The target is a DUF3617 domain-containing protein from Neomegalonema: MRFTRLFVFVFALGAPLAGCGESEKAAAAAGFPERAPGLWEQLSAIDGLEARGVSRVCVDAASDQTIWAFAQGQGLCALKEAGAGGAYVTECRQGGLILTSEIALSGDFKTAYEMKIATTMKPGEKATPMEKLMASTPAPSATITARRIGECEAGQRPGDFFVGGALVSNLLERAADLQSRP

The starting design is a 66-residue minibinder: MDELFKRLKEEAKEIAKEEGEDEDEDEDELDFDELYLMPLPAGEYEAYLANKKGKIVKIDIYPYYL

This is the structural model for those sequences.
């Protein structure tokens, strides 16, 4: 059995990938902070719902920016602002809805970090009446607190995501799957 | 109060019952008291609920559902 069908393509080659100096107008910089490679433990909360346990994700240098980009919707969403003082803005479209997320990152990214995400919804120009009603609902905010707990274990792959000690998905494979949805 | 958490636990119980055709549903298998969250693009989230025996049920949370 082989799980390697894929790591699609984008592995940073150890060079800084952000800001290759191309047409800045066409590209939002993908300059999320670089995390130390290893196994990271995360505790998440959204508004009034707090997780009761930690999840884990294996990160290496080559895949780090792809794992960030999946979590922030790059490929489905546009990164509008990147990196000034740890502040990022993404914009996503789902049908007639426009969702904007303001992301605040802080910490050293070698032993620990925190991420706060505040999302707003608004109707786009072609929103249906139902979508306009949905957009009046407050969107949730989230907080993620993370710490590095060591090296990834033998047999774990970059992007492997664990809850309760069990592997439940690989975030790099999920990023590739999102690109292929109709 | 964790009203959303209670709703998620009830949904996880229903999903587990639909999958548990082997009829080994004791109370510990239906008590999904562990919760993990992963943010997704576009304000969506995934909730993972686990019982004491390690069964995990995934539930998608949409921004307009909350």
């Amino acid at each position: 059995m082989r799980f390697t069908r894929l790591f699609v393509f984008v592995f940073a080659l150890g060079a800084p990938l952000a800001g290759c100096g191309e047409s800045e107008k066409a590209a939002a910089a993908a300059g999320f902070p670089e995390r130390a490679p290893g196994l990271w433990e995360q505790l998440s909360a959204i508004d009034g719902l707090e997780a009761r346990g930690v999840s884990r994700v294996c990160v290496d240098a080559a895949s780090d920016q792809t794992i960030w980009a999946f979590a922030q919707g790059q490929g489905l969403c546009a990164l509008k602002e990147a990196g000034a003082g740890g502040a990022y803005v993404t914009e996503c479209r789902q049908g007639g809805l426009i969702l904007t997320s303001e992301i605040a990152l802080s910490g050293d990214f070698k032993t620990a970090y925190e991420m706060k995400i505040a999302t707003t919804m608004k109707p786009g120009e072609k929103a249906t009446p139902m979508e306009k009603l949905m957009a009046s609902t407050p969107a949730p905010s989230a907080t993620i607190t993370a710490r590095r707990i060591g090296e990834c274990e033998a047999g774990q792959r970059p992007g492997d995501f664990f809850v309760g000690g069990a592997l439940v998905s690989n975030l790099l494979e999920r990023a590739a799957d999102l690109q292929s949805r109709p | 109060m964790d009203e959303l958490f209670k709703r998620l636990k009830e949904e996880a119980k229903e999903i587990a019952k639909e999958e548990g055709e082997d009829e080994d549903e004791d109370e510990d298998e239906l008590d999904f008291d562990e919760l993990y969250l992963m943010p997704l693009p576009a304000g969506e989230y995934e909730a993972y609920l686990a019982n004491k025996k390690g069964k995990i049920v995934k539930i998608d949370i949409y921004p307009y559902y909350l």

The site is largely hydrophobic. Binder strand 1 (residues 35 to 41) pairs its backbone with target Arg52 and Gly53, while helix 1 rests against target Leu49. Other binder side chains reach target Ile46, Phe70, Phe161 and Val163.

All structures and binding outcomes here are computational predictions, not measurements. Each variant is built on and compared with the template, the best design so far, and its mutations are kept only if it ranks better.

## Variant 1

The mutation is Tyr45 to Gly, removing a strand 2 ring that lies against target Ile46 and Ala142. The variant outperforms the starting design in silico and becomes the template. Gly45 only grazes Ile46, but binder Leu8, Leu37 and Pro39 gain contacts with target Leu49, Glu50 and Ser44, respectively. The tyrosine may have hindered the seating of these other residues.

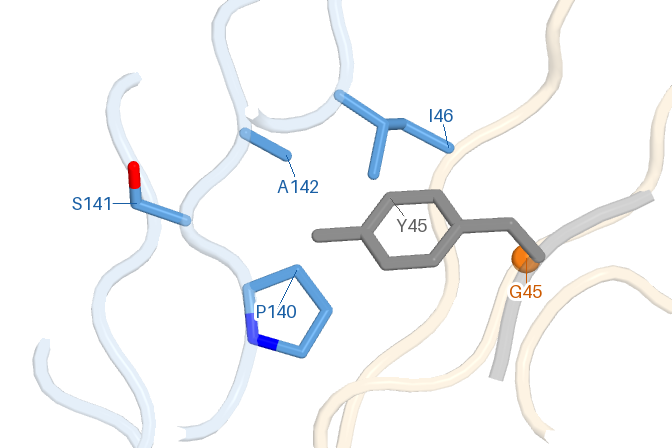
Tyr45 to Gly near target Ile46 and Ala142, with the old side chain gray, the new one orange and target residues blue. Here and below, any dashes link polar atoms that lie close in one sampled model; the text follows the consensus of the predictions, so the two can differ.

## Variant 2

Pro63 to Leu changes a loop residue with no consistent target contact in this template. It ranks worse. Leu63 reaches target Ile46 and Pro140, but binder Ile61 and Tyr65 lose Ile46, so the leucine may simply displace its neighbors.

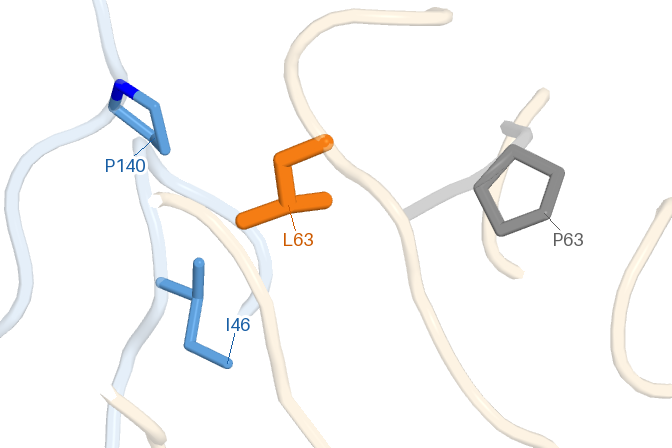
Pro63 to Leu with target Ile46 and Pro140.

## Variant 3

Glu10 to Lys, Met38 to Ile and Gly45 to Tyr come together. Glu10 has no lasting contact, Met38 lies among target Phe70, Ala71, Phe161 and Leu171, and Gly45 grazes Ile46. The variant ranks far worse. Lys10 finds no partner, Ile38 keeps only Phe161, and Tyr45 meets Ile46, Pro140 and Ala142. Undoing variant 1 probably contributes, as may the shorter reach of isoleucine.

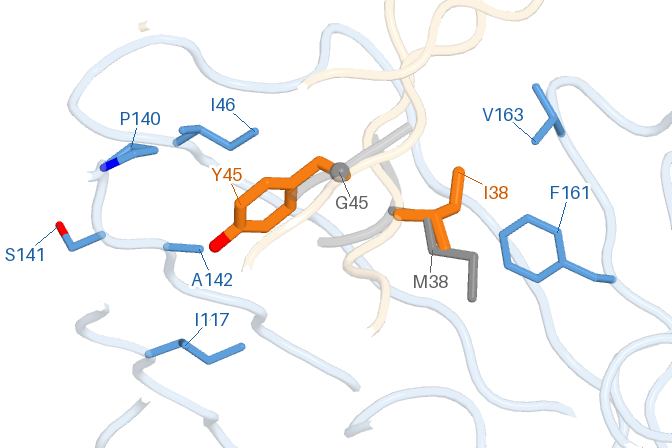
Met38 to Ile and Gly45 to Tyr near target Ile46, Ala142 and Phe161.

## Variant 4

Glu44 to Arg reverses the charge of a residue that brushes target Gln94. The ranking is essentially unchanged, and the template stays. Arg44 makes the same glancing contact, suggesting that charge matters little here.

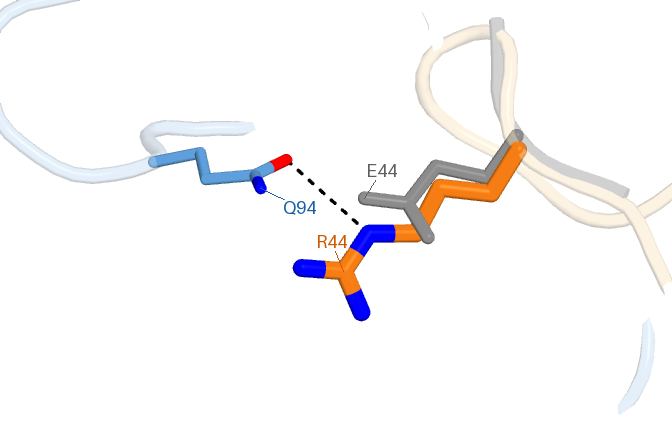
Glu44 to Arg beside target Gln94.

## Variant 5

This variant combines Phe5 to Tyr, Leu37 to Arg and Tyr48 to Trp. Phe5 leans on target Arg52, and Tyr48 covers Phe161, Val163 and Val168. Leu37 hydrogen-bonds through its backbone to target Ser44 and nestles among residues including Ile46, Leu49 and Ala51. The result underperforms badly in silico, with no reliable binding pose. A charge in Leu37's mostly nonpolar surroundings is a plausible cause, though untested alone.

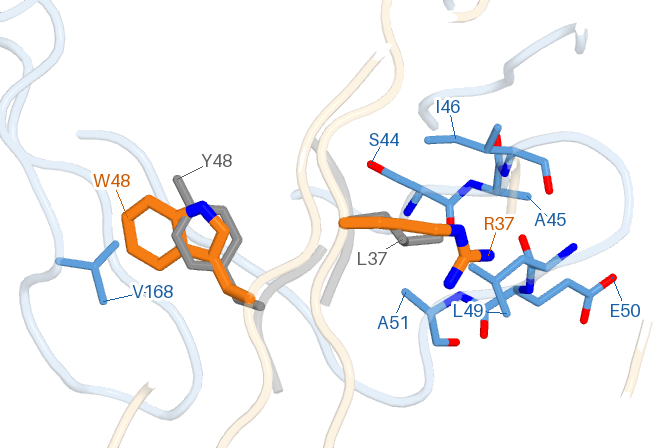
Leu37 to Arg and Tyr48 to Trp, overlaid on the template's pose, with target Ile46, Leu49 and Val168.

## Variant 6

The mutations are Tyr36 to Leu, Ile56 to Val and Tyr65 to Arg. Tyr36 spans target Gly53, Val54, Val163 and Gly164, and Ile56 touches Val163 and Val168. Tyr65 contacts target Ile46 and Pro140 and hydrogen-bonds to the Asp47 backbone. This combination ranks far worse, and its placement is uncertain. Each mutation removes nonpolar surface, so the losses may add up.

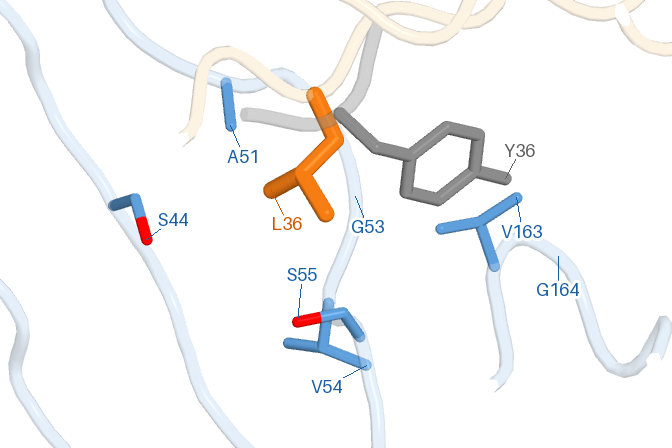
Tyr36 to Leu, overlaid on the template's pose, with target Gly53, Val54 and Val163.

## Variant 7

Met1 to Phe, Leu40 to Phe and Ile61 to Thr alter residues touching target Gly48, Ala71 and Ile46, respectively. The variant ranks far below the template and has no dependable pose. Crowding by a new ring or weaker packing by threonine could be responsible.

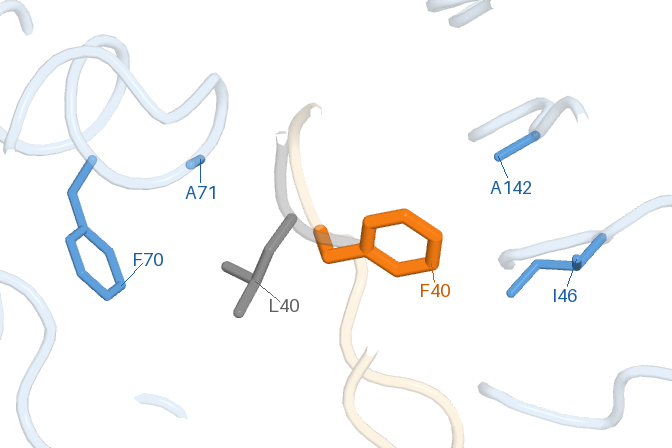
Leu40 to Phe near target Phe70 and Ala71.

## Variant 8

Here Leu37 to Tyr joins Gly43 to Leu and Glu44 to Met. Leu37 sits against target Ser44, Ile46 and Ala51, the Gly43 backbone hydrogen-bonds to Thr119, and Glu44 skims Gln94. In silico the variant underperforms by a wide margin, without a well-defined complex. Tyrosine may be too large for position 37, or the loop may need its glycine.

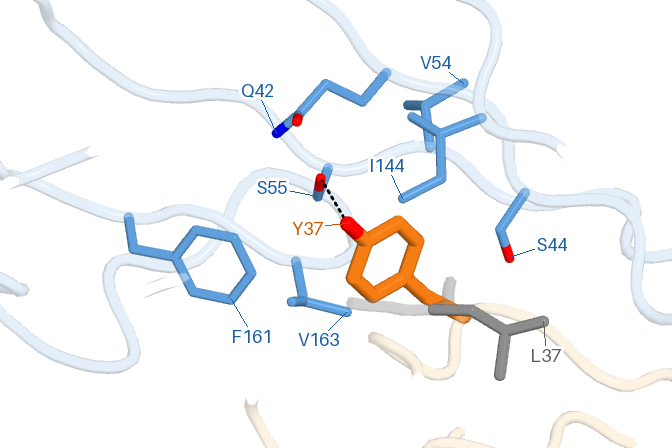
Leu37 to Tyr near target Ser44, Val54 and Ile144.

## Variant 9

Gly43 to Arg, on its own, changes the loop residue whose backbone bonds to target Thr119. It ranks far worse. The binder adopts a different pose, with Arg43 against target Val168 and hydrogen-bonded to the Leu167 backbone. The original arrangement probably needs glycine's small size or backbone freedom, which would also fit variant 8.

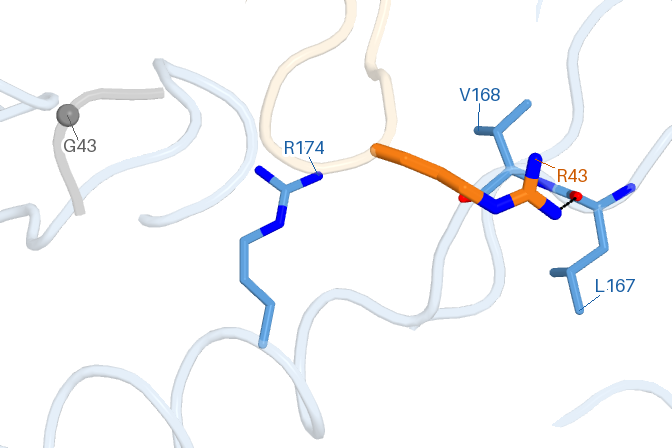
Gly43 to Arg with target Leu167, Val168 and Arg174.

## Variant 10

Phe5 to Ala removes the helix 1 ring resting on target Arg52. This single mutation underperforms severely in silico, leaving no trustworthy pose. A methyl group presumably cannot reach the arginine, and the ring may also help position the binder's helix.

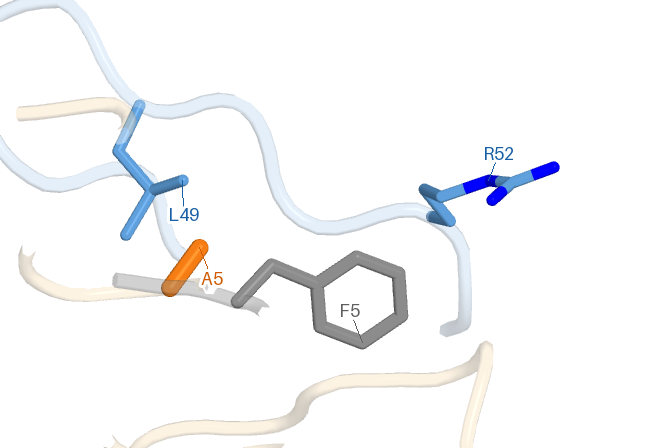
Phe5 to Ala near target Leu49 and Arg52.

## Variant 11

Leu40 to Glu puts a charge where leucine meets target Ala71. The variant ranks worse. Glu40 only skirts target Gln42, Ala71 and Gln72, and binder Ala42 loses target Leu99. With no salt bridge formed, little seems to repay the lost hydrophobic contact.

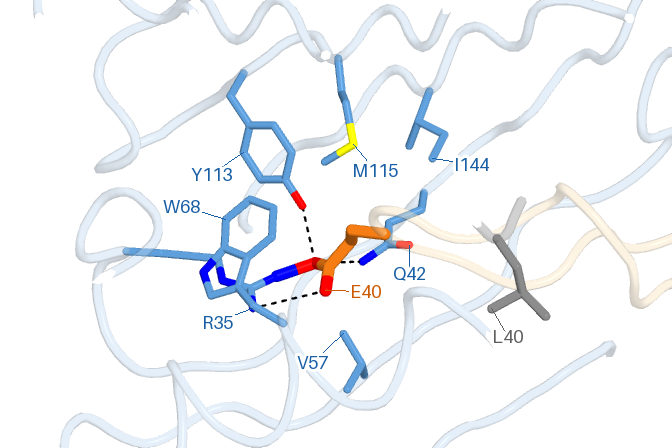
Leu40 to Glu with target Arg35, Gln42 and Ile144.

## Variant 12

Met1 to Ser, Pro41 to Gly and Ala50 to Val are made together. Met1 touches target Gly48, Pro41 lies along Ala71, Gln72 and Gly73, and Ala50 has no regular partner. The variant outperforms the template in silico and replaces it, keeping all three mutations.

Gly41 forms a backbone hydrogen bond with target Ala71, while Ser1 and Val50 make only faint contacts and binder Leu35 loses its bond to target Gly53. Unlike proline, glycine has a backbone NH to donate, an attractive explanation that no single mutation confirms.

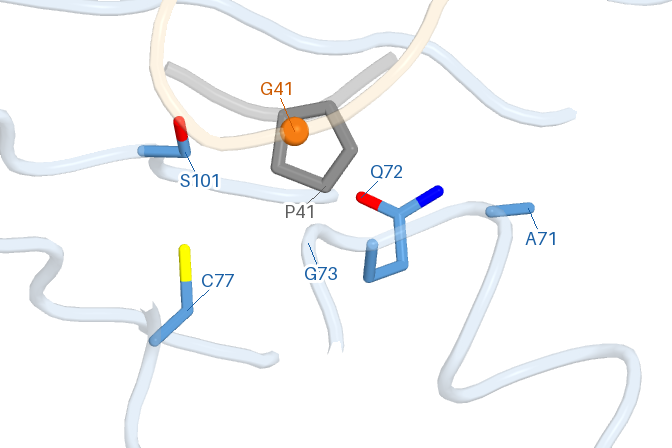
Pro41 to Gly beside target Ala71, Gln72 and Gly73.

## Variant 13

The mutations are Phe5 to His, Tyr36 to Leu and Tyr65 to Trp. The old rings contact target Arg52, the Val54 and Val163 patch, and Ile46, Asp47 and Pro140, respectively. This set ranks far worse and yields no convincing pose. Leu36 recurs from variant 6, which casts suspicion on it, but position 5 is also sensitive.

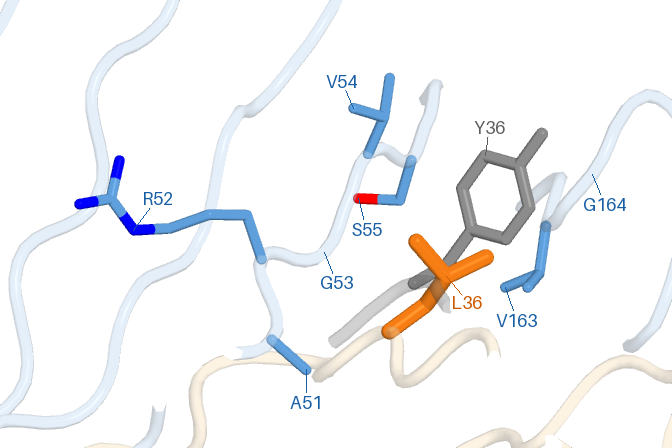
Tyr36 to Leu near target Gly53, Val54 and Val163.

## Variant 14

This variant combines Met38 to Leu, Glu44 to Arg and Gly45 to Trp. Met38 contacts target Phe161 and Leu171, Glu44 now hydrogen-bonds to Gln94, and Gly45 has no stable contact. It ranks better, and all three mutations enter the template.

The pose shifts. Leu38 keeps both partners, Arg44 lightly touches target Gly73, Leu76 and Gln94, and Trp45 spreads across Ser44, Ile46, Ala142 and Ile144. Binder Leu35 regains its bond to target Gly53, while Leu37 loses its bond to Ser44. Tryptophan may fill this hydrophobic surface in a way tyrosine could not in the earlier pose, although its contribution is not isolated.

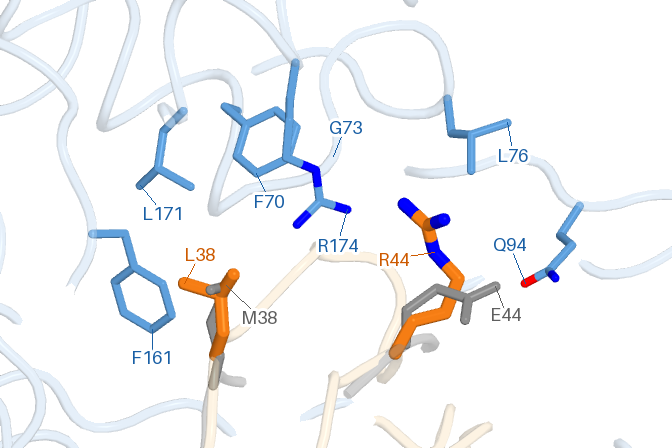
Met38 to Leu and Glu44 to Arg with target Gln94, Phe161 and Leu171.

## Variant 15

Leu38 to Met accompanies Glu46 to Gln and Tyr48 to Lys. Leu38 contacts target Phe161 and Leu171, Glu46 forms a salt bridge with Arg174, and Tyr48 covers Phe161, Val163 and Val168. The variant underperforms heavily in silico, and no clear pose emerges. Since earlier templates accommodate Met38, the likelier causes are neutralizing the acid and placing lysine on a hydrophobic patch.

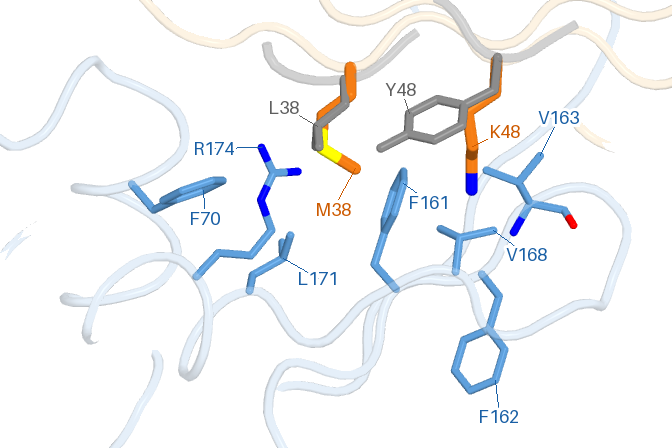
Tyr48 to Lys and Leu38 to Met, overlaid on the template's pose, with target Phe161, Val168 and Leu171.

## Variant 16

The mutations are Phe5 to Glu, Leu40 to Ala and Tyr62 to Trp. Phe5 rests on target Arg52, Leu40 contacts Phe70 and shares a backbone hydrogen bond with Gly73, and Tyr62 grazes Gln94. The variant ranks worse. Glu5 touches Leu49 and forms a salt bridge with Arg52, and Trp62 settles against Gln94, but Ala40 barely reaches the target. Binder Leu35 also loses its bond to target Gly53. Looser strand 1 contacts may outweigh the gains.

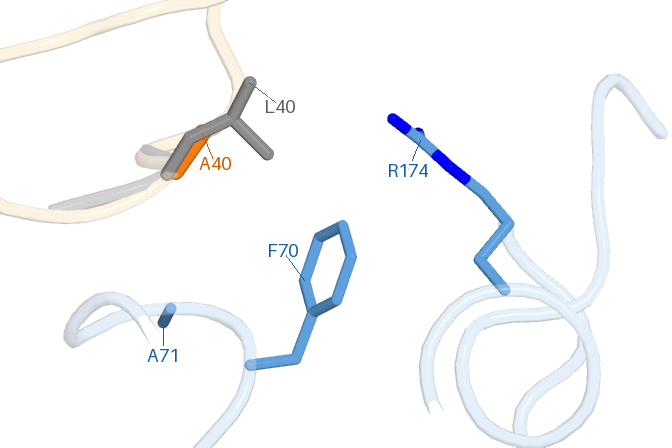
Leu40 to Ala near target Phe70 and Ala71.

## Variant 17

Pro63 to Leu returns on a template where the proline contacts target Leu99 and Met121. This time it ranks about level, so the template stays. Leu63 moves to target Ile46 while binder Tyr64 takes over Leu99 and Met121. As in variant 2, leucine seems to redistribute the loop's contacts without net benefit.

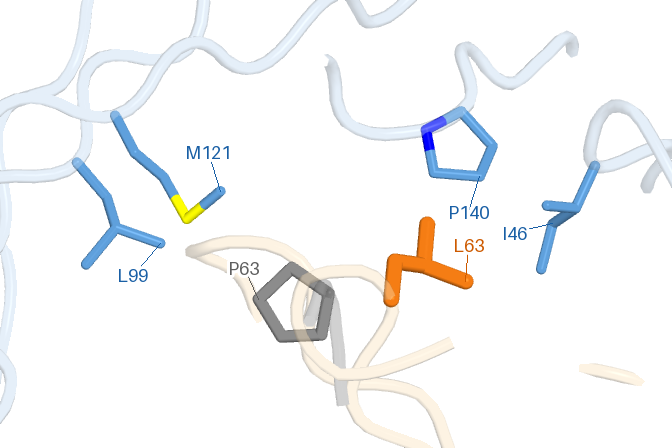
Pro63 to Leu with target Ile46, Leu99, Met121 and Pro140.

## The final design

Variant 14 is the best overall: SDELFKRLKEEAKEIAKEEGEDEDEDEDELDFDELYLLPLGAGRWEAYLVNKKGKIVKIDIYPYYL

It differs from the start at Ser1, Leu38, Gly41, Arg44, Trp45 and Val50, ranks far better, and has a confidently predicted interface.

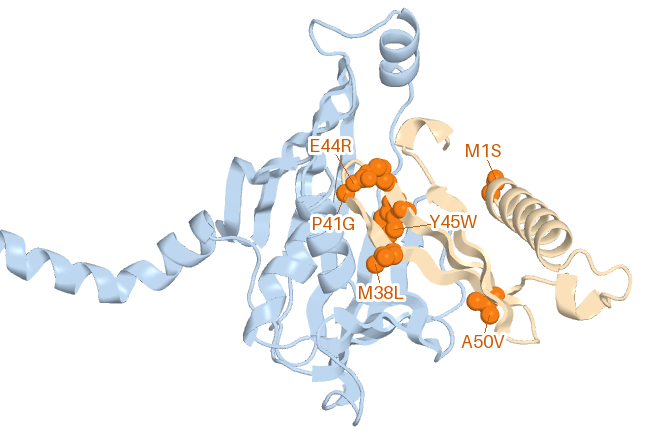
The final complex, with the target pale blue, the binder pale orange and side chains that differ from the start as orange spheres.

The predictions favor a binder whose strand 1 makes backbone hydrogen bonds at both ends, from Leu35 to target Arg52 and Gly53, and from Leu40 and Gly41 to target Gly73 and Ala71. Between them, the best design uses an aromatic at 36 and leucines at 37 and 38 to cover target Val54, Ile46 and Phe161. On strand 2 it uses Trp45 against target Ile46 and Ile144, an acid at 46 for Arg174, and Tyr48 over Phe161, Val163 and Val168. Position 44 tolerates either charge.

Single mutations argue most directly for keeping Phe5, Leu40 and Gly43, and against tyrosine at 45 in the starting pose. Combined mutations suggest, less certainly, avoiding charges at 37 and 48 and keeping the ring at 36. An added contact is predicted to help only when the rest of the interface stays well seated.